Client: How does a nanobody grip a surface that mixes greasy side chains with charged ones and includes a terminal loop? My target is a glutaredoxin-like protein from Fungi incertae sedis.

Target: MAFRSARHVVTLFTKAGQCSLCDEAKHALLRLRKQVDFELKEVDILERENAEFRRLYQYDIPVIHVNGKPAQKHRVVEEKLYRLLTQS

Starting nanobody: QVQLQESGGGLVQAGGSLRLTCALSERRSIYSQLGWFRQPPGKEREFVASLIVIVGYTHYTDSVKGRFTISRDNAENTLYLQMNSLKTEDTAVYYCAAQVLLLDGDGETAEYWGQGTQVTVSS

Backbone model:
């Protein structure tokens, strides 16, 4: 039995400031959202409340979760993410 | 490793309210999702509500939208389900569940389940 979502939630873990890969990843997610519906949430790992994820992800940024589960890191591979988001 | 214990079930008349509580044993685990499921008499276990922990996004099955609210208390490491305007169709054993991020894996998760608490809604 699996957790279910009526609408997918994609979380982008970012680092505020100079992160061109994070900008590229956000642009890719926005392009993808034109094709498949999902909620996009951003988590800034530099915020104090996110220190746990800063320690976990600071060398992997950008990191992408789908419905709370790790999916991709370093960049968005749109085709793979599209398949994940359109599978039940 | 992670133990979940539900409480707060019981007998209630239709239109009434109950608040279910789920105690989570591990404070250091990274929870990706927390949720409530239910098993009505003679039926399979079904999804009720979930919470994506890091971003606070909630989901509900259609039949409970507007009546049930999932929430979490980080300080107490506790998950809640507030159930209002209960209907006889809500009668079930309610289970809490946790999806935990495995830090030693490549994005793997493990799921843990409580033993359930009975909710009976009488007309």
């Amino acid at each position: 039995m699996a957790f279910r979502s009526a609408r997918h939630v994609v979380t982008l873990f970012t680092k505020a400031g100079q992160c061109s890969l994070c900008d590229e990843a956000k642009h890719a997610l926005l392009r993808l959202r034109k094709q498949v519906d999902f909620e996009l949430k951003e988590v800034d790992i530099l915020e104090r409340e996110n220190a746990e994820f800063r320690r976990l992800y600071q060398y992997d940024i950008p990191v992408i979760h789908v419905n709370g589960k790790p999916a991709q890191k370093h960049r968005v591979v749109e085709e793979k993410l599209y398949r994940l988001l359109t599978q039940s | 490793q992670v133990q979940l214990q539900e409480s707060g079930g019981g007998l209630v008349q239709a239109g009434g309210s109950l608040r279910l509580t789920c105690a989570l044993s591990e404070r250091r685990s990274i929870y990706s999702q927390l949720g409530w499921f239910r098993q009505p008499p003679g039926k399979e276990r079904e999804f009720v509500a979930s919470l994506i922990v890091i971003v606070g996004y909630t989901h509900y099955t259609d039949s409970v939208k507007g009546r049930f609210t999932i929430s979490r208390d980080n300080a107490e490491n506790t998950l809640y389900l507030q159930m209002n305007s209960l209907k006889t169709e809500d009668t079930a054993v309610y289970y809490c569940a946790a999806q935990v991020l495995l830090l030693d894996g490549d994005g793997e998760t493990a799921e843990y389940w409580g033993q359930g608490t009975q909710v009976t809604v009488s007309s």

Consultant: It has to bury hydrocarbon without crowding its partner or stranding polar groups. All structures and outcomes here are computed predictions, not laboratory measurements. Numbering runs sequentially along each chain, following no antibody scheme.

Client: The first round is Y57W, in CDR2, where the binder's tyrosine rests against target Val9 and Glu39. Would that count as affinity-maturing?

Consultant: No, predicted affinity erodes, and Tyr57 stays. No reliable binding pose emerges; perhaps the larger indole fits poorly against these strands.

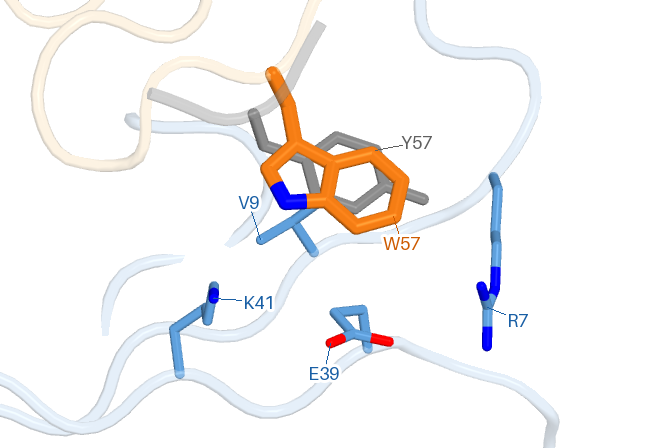
Y57W with target Arg7, Val9, Glu39 and Lys41; close-ups show old side chains gray, new ones orange and target residues blue. Each close-up shows one of several predicted models, with close polar atoms joined by dashes; a bond that most other predictions lack is treated as absent in the text.

Client: In CDR3, Thr109 contacts target Lys69. Does T109V lose or gain affinity?

Consultant: It gains predicted affinity and is carried forward. Valine keeps that contact, although binder Gln99 loses its own with the same lysine. Replacing a hydroxyl with a methyl may suit the lysine's hydrocarbon stem.

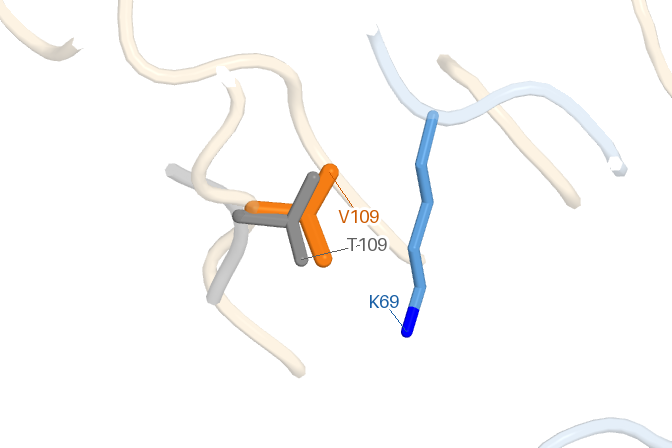
T109V with target Lys69.

Client: I'm thinking about I54P in CDR2, where isoleucine meets target Phe13, Val43 and Phe53. Worth it?

Consultant: Probably not on this design: binding is predicted to fall sharply, so Ile54 stays. There is no dependable pose to explain why. Proline restricts the backbone, possibly in a way these particular loops accommodate badly.

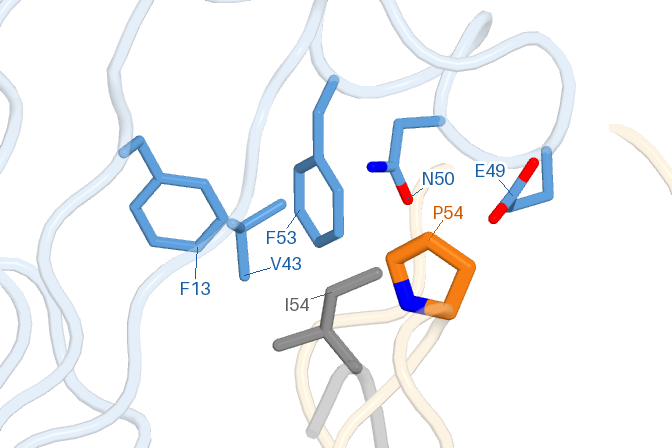
I54P with target Phe13, Val43, Glu49, Asn50 and Phe53.

Client: Next come Y31I, Y57T and L101I. Tyr31 in CDR1 has no steady partner, Tyr57 touches target Val9 and Glu39, and Leu101 in CDR3 touches target Pro70. True or false: this weakens the binder.

Consultant: False, it is predicted to bind more strongly, and all three join the best design so far. Ile31 has no steady partner either, Thr57 keeps only target Val9, and Ile101 spans target Phe53 and Pro70. Binder Ile30, Gln99 and Glu111 pick up target Leu56, Lys69 and Phe3, respectively. Broader nonpolar packing may explain the gain, but no single mutation can take the credit.

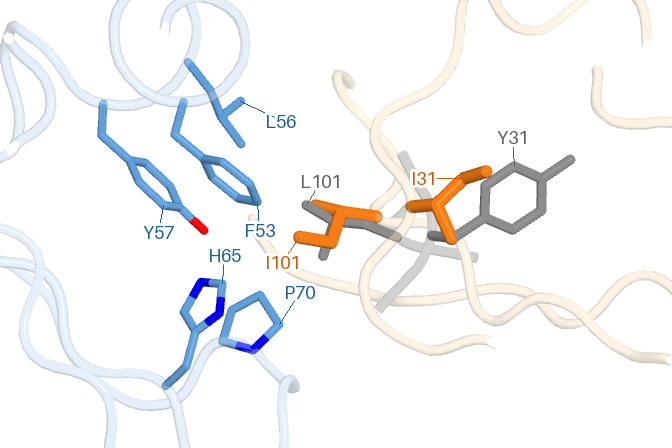
L101I and Y31I with target Phe53, Leu56, Tyr57, His65 and Pro70.

Client: Ser29 in CDR1 makes no lasting target contact. Describe the consequence of S29T.

Consultant: None, as predicted binding is about the same; serine stays. Threonine only grazes target Glu52, probably too lightly to matter.

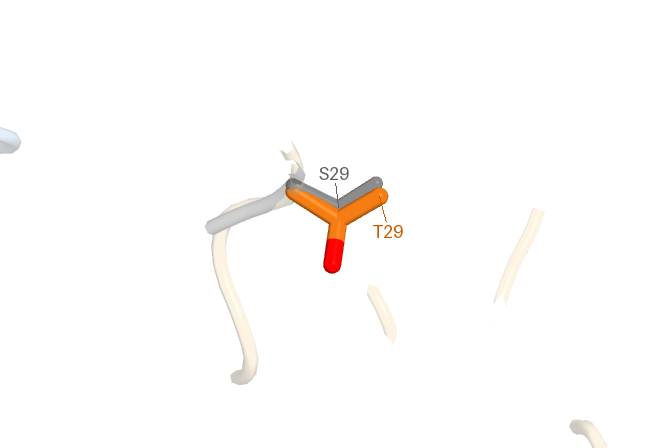
S29T, with no target residue close enough to draw.

Client: Ile54 still sits against target Phe13, Val43 and Phe53. Is I54F beneficial, detrimental or neutral?

Consultant: Detrimental in the prediction, so it is dropped. The ring keeps both target phenylalanines but trades Val43 for His65. Contacts shift elsewhere too: binder Ser32 gains target Gly68, while binder Ile30 loses target Leu56. The extra bulk may nudge the nanobody out of its seat.

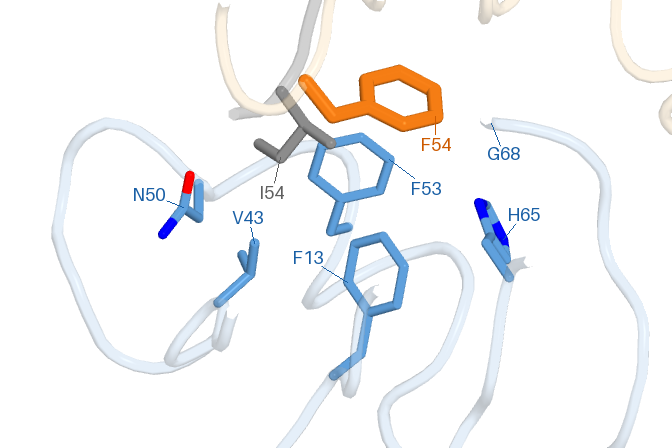
I54F with target Phe13, Val43, Phe53 and His65.

Client: Now S29I, V55N and G107T. Ser29 lacks a steady partner, Val55 in CDR2 leans on target Lys41, and Gly107 in CDR3 brushes target Pro70. Would this set mature affinity?

Consultant: No, computed affinity erodes badly, and none is kept. Ile29 skims target Glu52, Asn55 retains target Lys41 and hydrogen-bonds to Thr11, and Thr107 presses on target Pro70. Binder Glu111 loses target Phe3. Burying an amide or losing glycine's flexibility could outweigh a new hydrogen bond, though the causes cannot be separated.

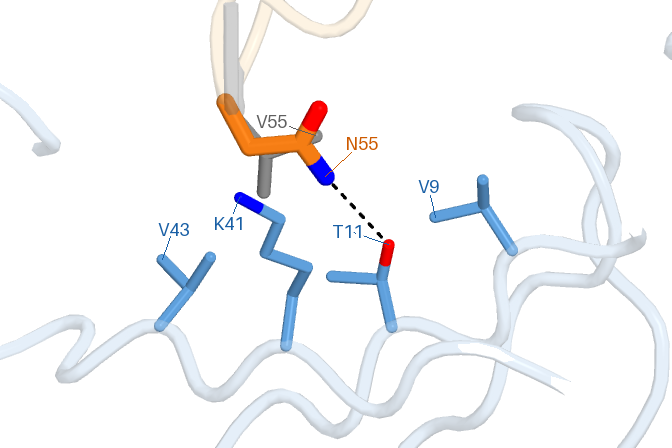
V55N with target Val9, Thr11, Lys41 and Val43.

Client: In CDR2, Ser50 touches target Phe3, Val55 touches target Lys41, and His59 hydrogen-bonds to target Ser5. Do S50A, V55R and H59F together lose or gain affinity?

Consultant: They lose a great deal of predicted affinity and are discarded. The pose is uncertain, but arginine may be repelled by the target's lysine, and phenylalanine cannot supply histidine's hydrogen bond.

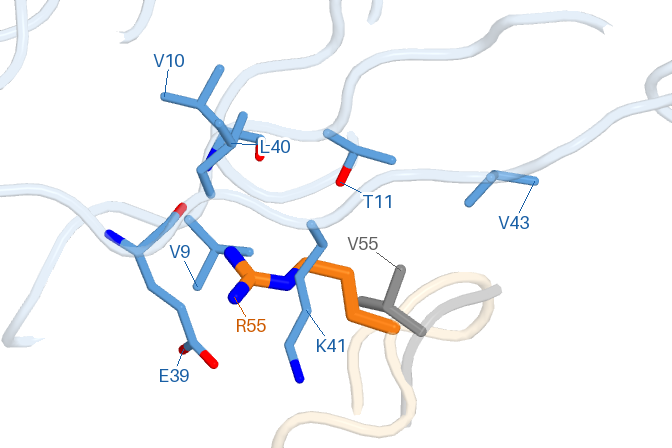
V55R laid onto the earlier design's pose, with target Val9, Thr11, Glu39 and Lys41.

Client: What about I52T? That CDR2 isoleucine lies against target Val9 and Asn67. Worth making?

Consultant: Probably not; binding is predicted to fall steeply, so Ile52 stays. No trustworthy pose results. A smaller, more polar side chain presumably covers the target's valine poorly.

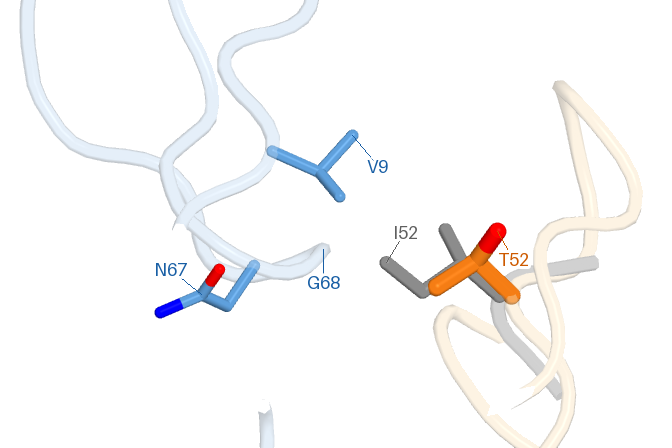
I52T laid onto the earlier design's pose, with target Val9, Asn67 and Gly68.

Client: Take L34V, A97W and G107N. Target Phe3 meets binder Leu34 in CDR1 lightly and Ala97 in CDR3 more fully, while binder Gly107 brushes target Pro70. True or false: these weaken binding.

Consultant: True, modelled binding is much weaker, and the set is dropped. Asn107 settles against target Pro70, but Val34 and Trp97 have no steady partners, and binder Phe37 and Ser50 both lose target Phe3. Tryptophan may fill the space that ring occupied.

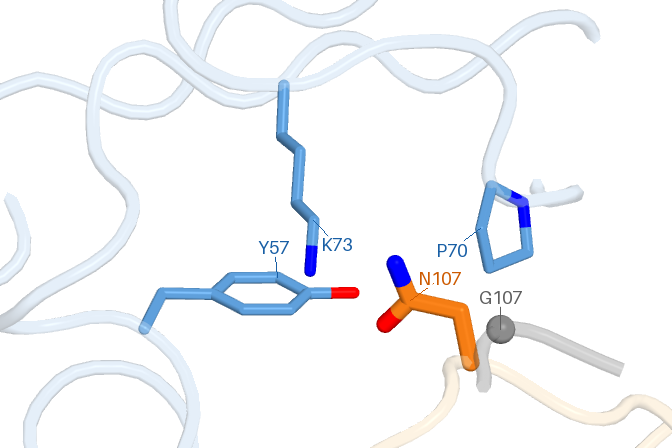
G107N with target Tyr57, Pro70 and Lys73.

Client: Binder Gln33 in CDR1, and Ala97 and Gln99 in CDR3, all contact target Phe3. Gln33 also hydrogen-bonds to target Asn67's backbone, and Gln99 touches target Lys69. A verdict on Q33W, A97Y and Q99I together?

Consultant: Decline, predicted to be large; none is kept. All three positions lose target Phe3. Trp33 merely grazes target Asn67, without the hydrogen bond, while Ile99 keeps target Lys69. Crowding around the target's ring again seems plausible.

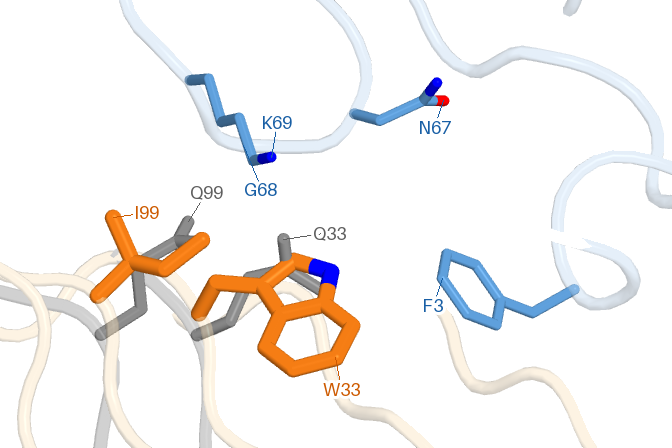
Q99I and Q33W with target Phe3, Asn67, Gly68 and Lys69.

Client: Gly35 in CDR1 just reaches target Phe3. Choose a label for G35I: beneficial, detrimental or neutral.

Consultant: Strongly detrimental, by prediction, so glycine stays. Isoleucine finds no steady partner, and binder Gln33, Phe37 and Ser50 all lose target Phe3. This lone mutation suggests that glycine's lack of a side chain leaves room for the ring.

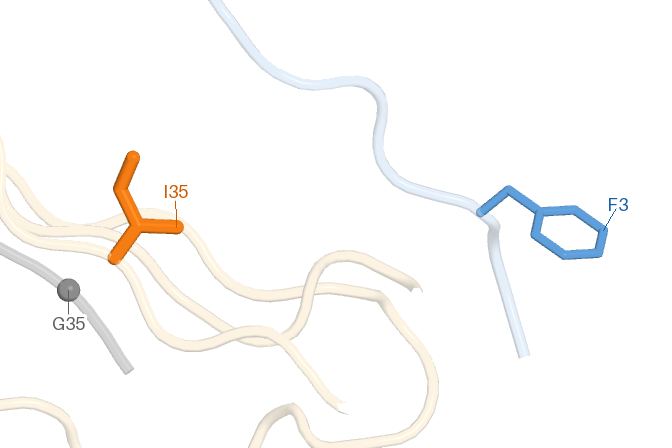
G35I with target Phe3.

Client: This round applies I54P to the best design so far, whose Ile54 contacts target Phe13, Val43 and Phe53. Would it be affinity-maturing here?

Consultant: Yes, predicted affinity improves, and Pro54 is carried forward. It keeps all three partners, while binder Ser32 gains target Gly68 and binder Val53 gains target Phe53. Only Y31I, Y57T and L101I distinguish this from the earlier attempt, so together they may position the loops where proline's rigidity helps.

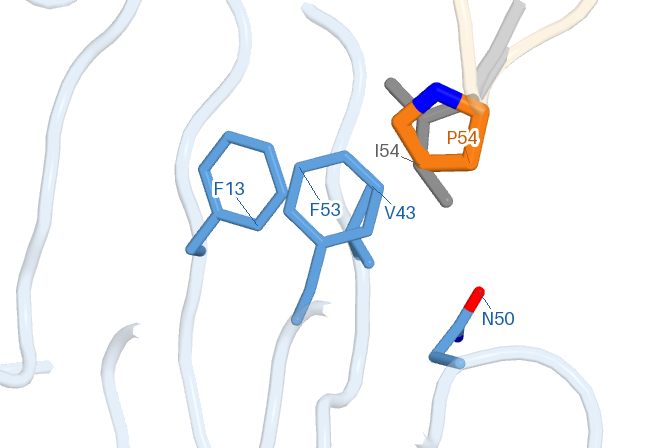
I54P with target Phe13, Val43, Asn50 and Phe53.

Client: Next are V55Q, T57Y and V109R. Val55 rests on target Lys41, Thr57 skims target Val9, Glu39 and Lys41, and Val109 rests on target Lys69. Loss or gain?

Consultant: A large predicted loss, so all are rejected. Without a credible pose the reason is speculative, but both valines beside target lysines become polar, one of them positively charged, and bulk returns to position 57.

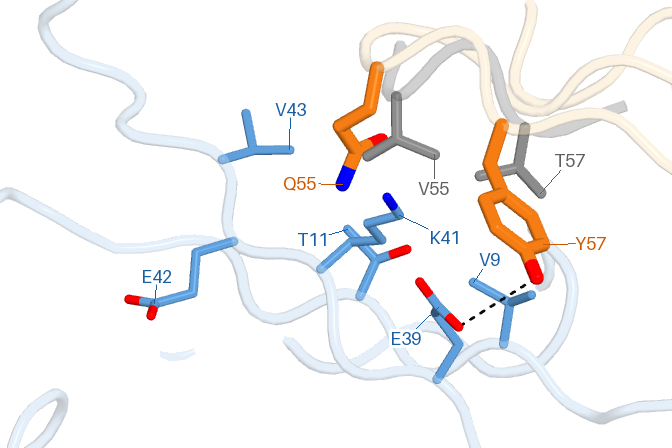
V55Q and T57Y with target Val9, Thr11, Glu39 and Lys41.

Client: I'm considering I52L, where isoleucine contacts target Val9 and Asn67. Worth it?

Consultant: Not for binding; little change is expected, and Ile52 stays. Leucine keeps both partners, with some reshuffling around the target's first residues. Given the threonine result, hydrophobic bulk seems to matter more here than branching.

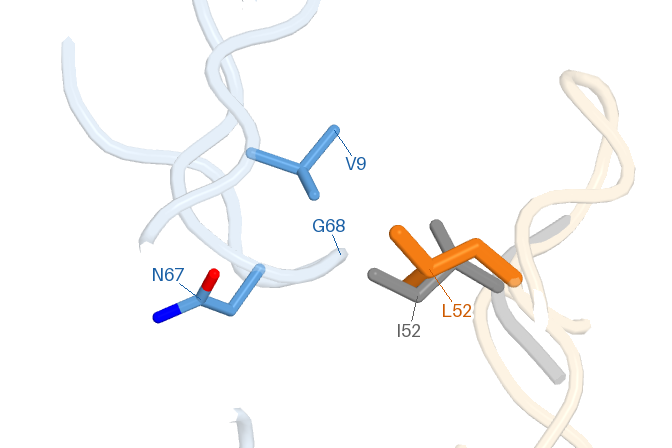
I52L with target Val9, Asn67 and Gly68.

Client: Arg27 in CDR1 has a glancing contact with target Glu52. True or false: R27E weakens the binder.

Consultant: False; predicted binding barely shifts, and arginine stays. Glutamate makes no steady contact, so this position is probably too peripheral for charge reversal to count.

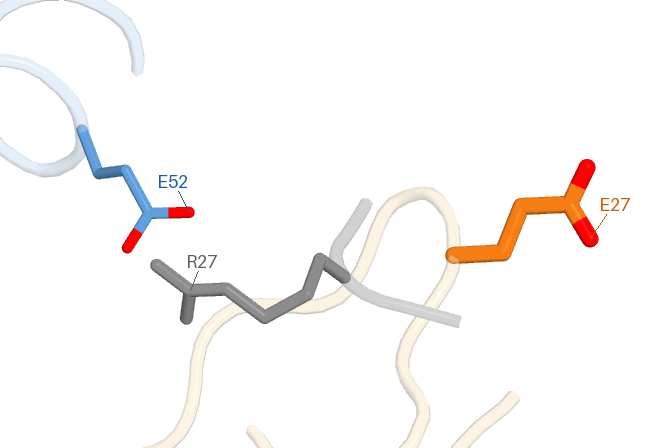
R27E with target Glu52.

Client: Ser32 in CDR1 nestles against target Gly68 and hydrogen-bonds to its backbone. Is S32H beneficial, detrimental or neutral?

Consultant: Detrimental to predicted binding, so serine stays. Histidine keeps those interactions and adds target Lys69 and Pro70, but binder Val109 shifts from that lysine to the proline, and binder Glu111 loses target Phe3. The larger ring may win contacts at its neighbours' expense.

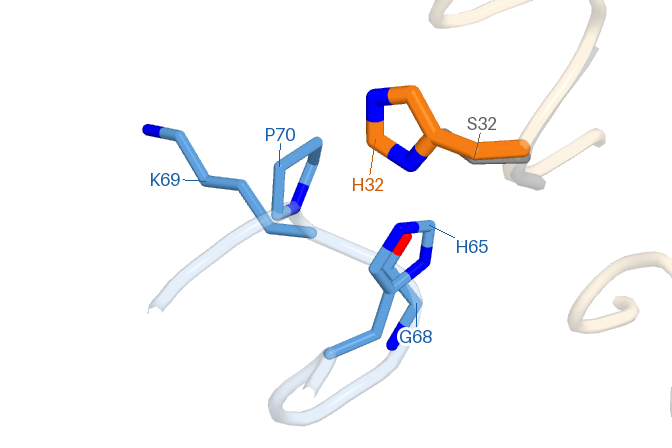
S32H with target His65, Gly68, Lys69 and Pro70.

Client: Which design comes out best overall?

Consultant: The one carrying Y31I, I54P, Y57T, L101I and T109V. It is predicted to bind far better than the start, with a confidently modelled interface.

Final nanobody: QVQLQESGGGLVQAGGSLRLTCALSERRSIISQLGWFRQPPGKEREFVASLIVPVGTTHYTDSVKGRFTISRDNAENTLYLQMNSLKTEDTAVYYCAAQVILLDGDGEVAEYWGQGTQVTVSS

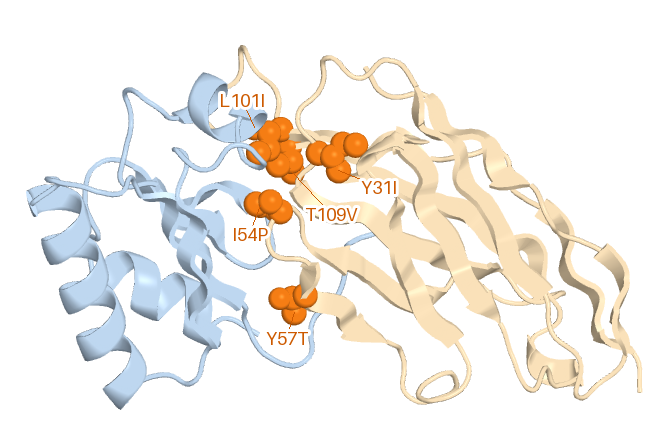
The final complex, target pale blue and binder pale orange, with side chains that differ from the start as orange spheres.

Client: So what does this target want from a binder?

Consultant: The predictions favor room for target Phe3, with binder Gln33, Phe37, Gln99 and Glu111 around it. Keep binder Gly35 and probably a small residue at 97.

They also favor compact nonpolar side chains. Binder position 52 suits isoleucine or leucine against target Val9. Binder Ile30, Val53, Pro54 and Ile101 cover the patch around target Phe13, Phe53 and Leu56, although proline helps only in the later background. Valines at binder positions 55 and 109 appear to suit target Lys41 and Lys69.

For polar contacts, the favored design has binder Ser32 and Gln33 hydrogen-bonding to the target backbone at Gly68 and Asn67, and binder His59 to target Ser5. On the binder, the predictions argue against large rings at 32 and 54, tryptophan at 57, threonine at 52 and, less certainly, polar replacements at 55 and 109.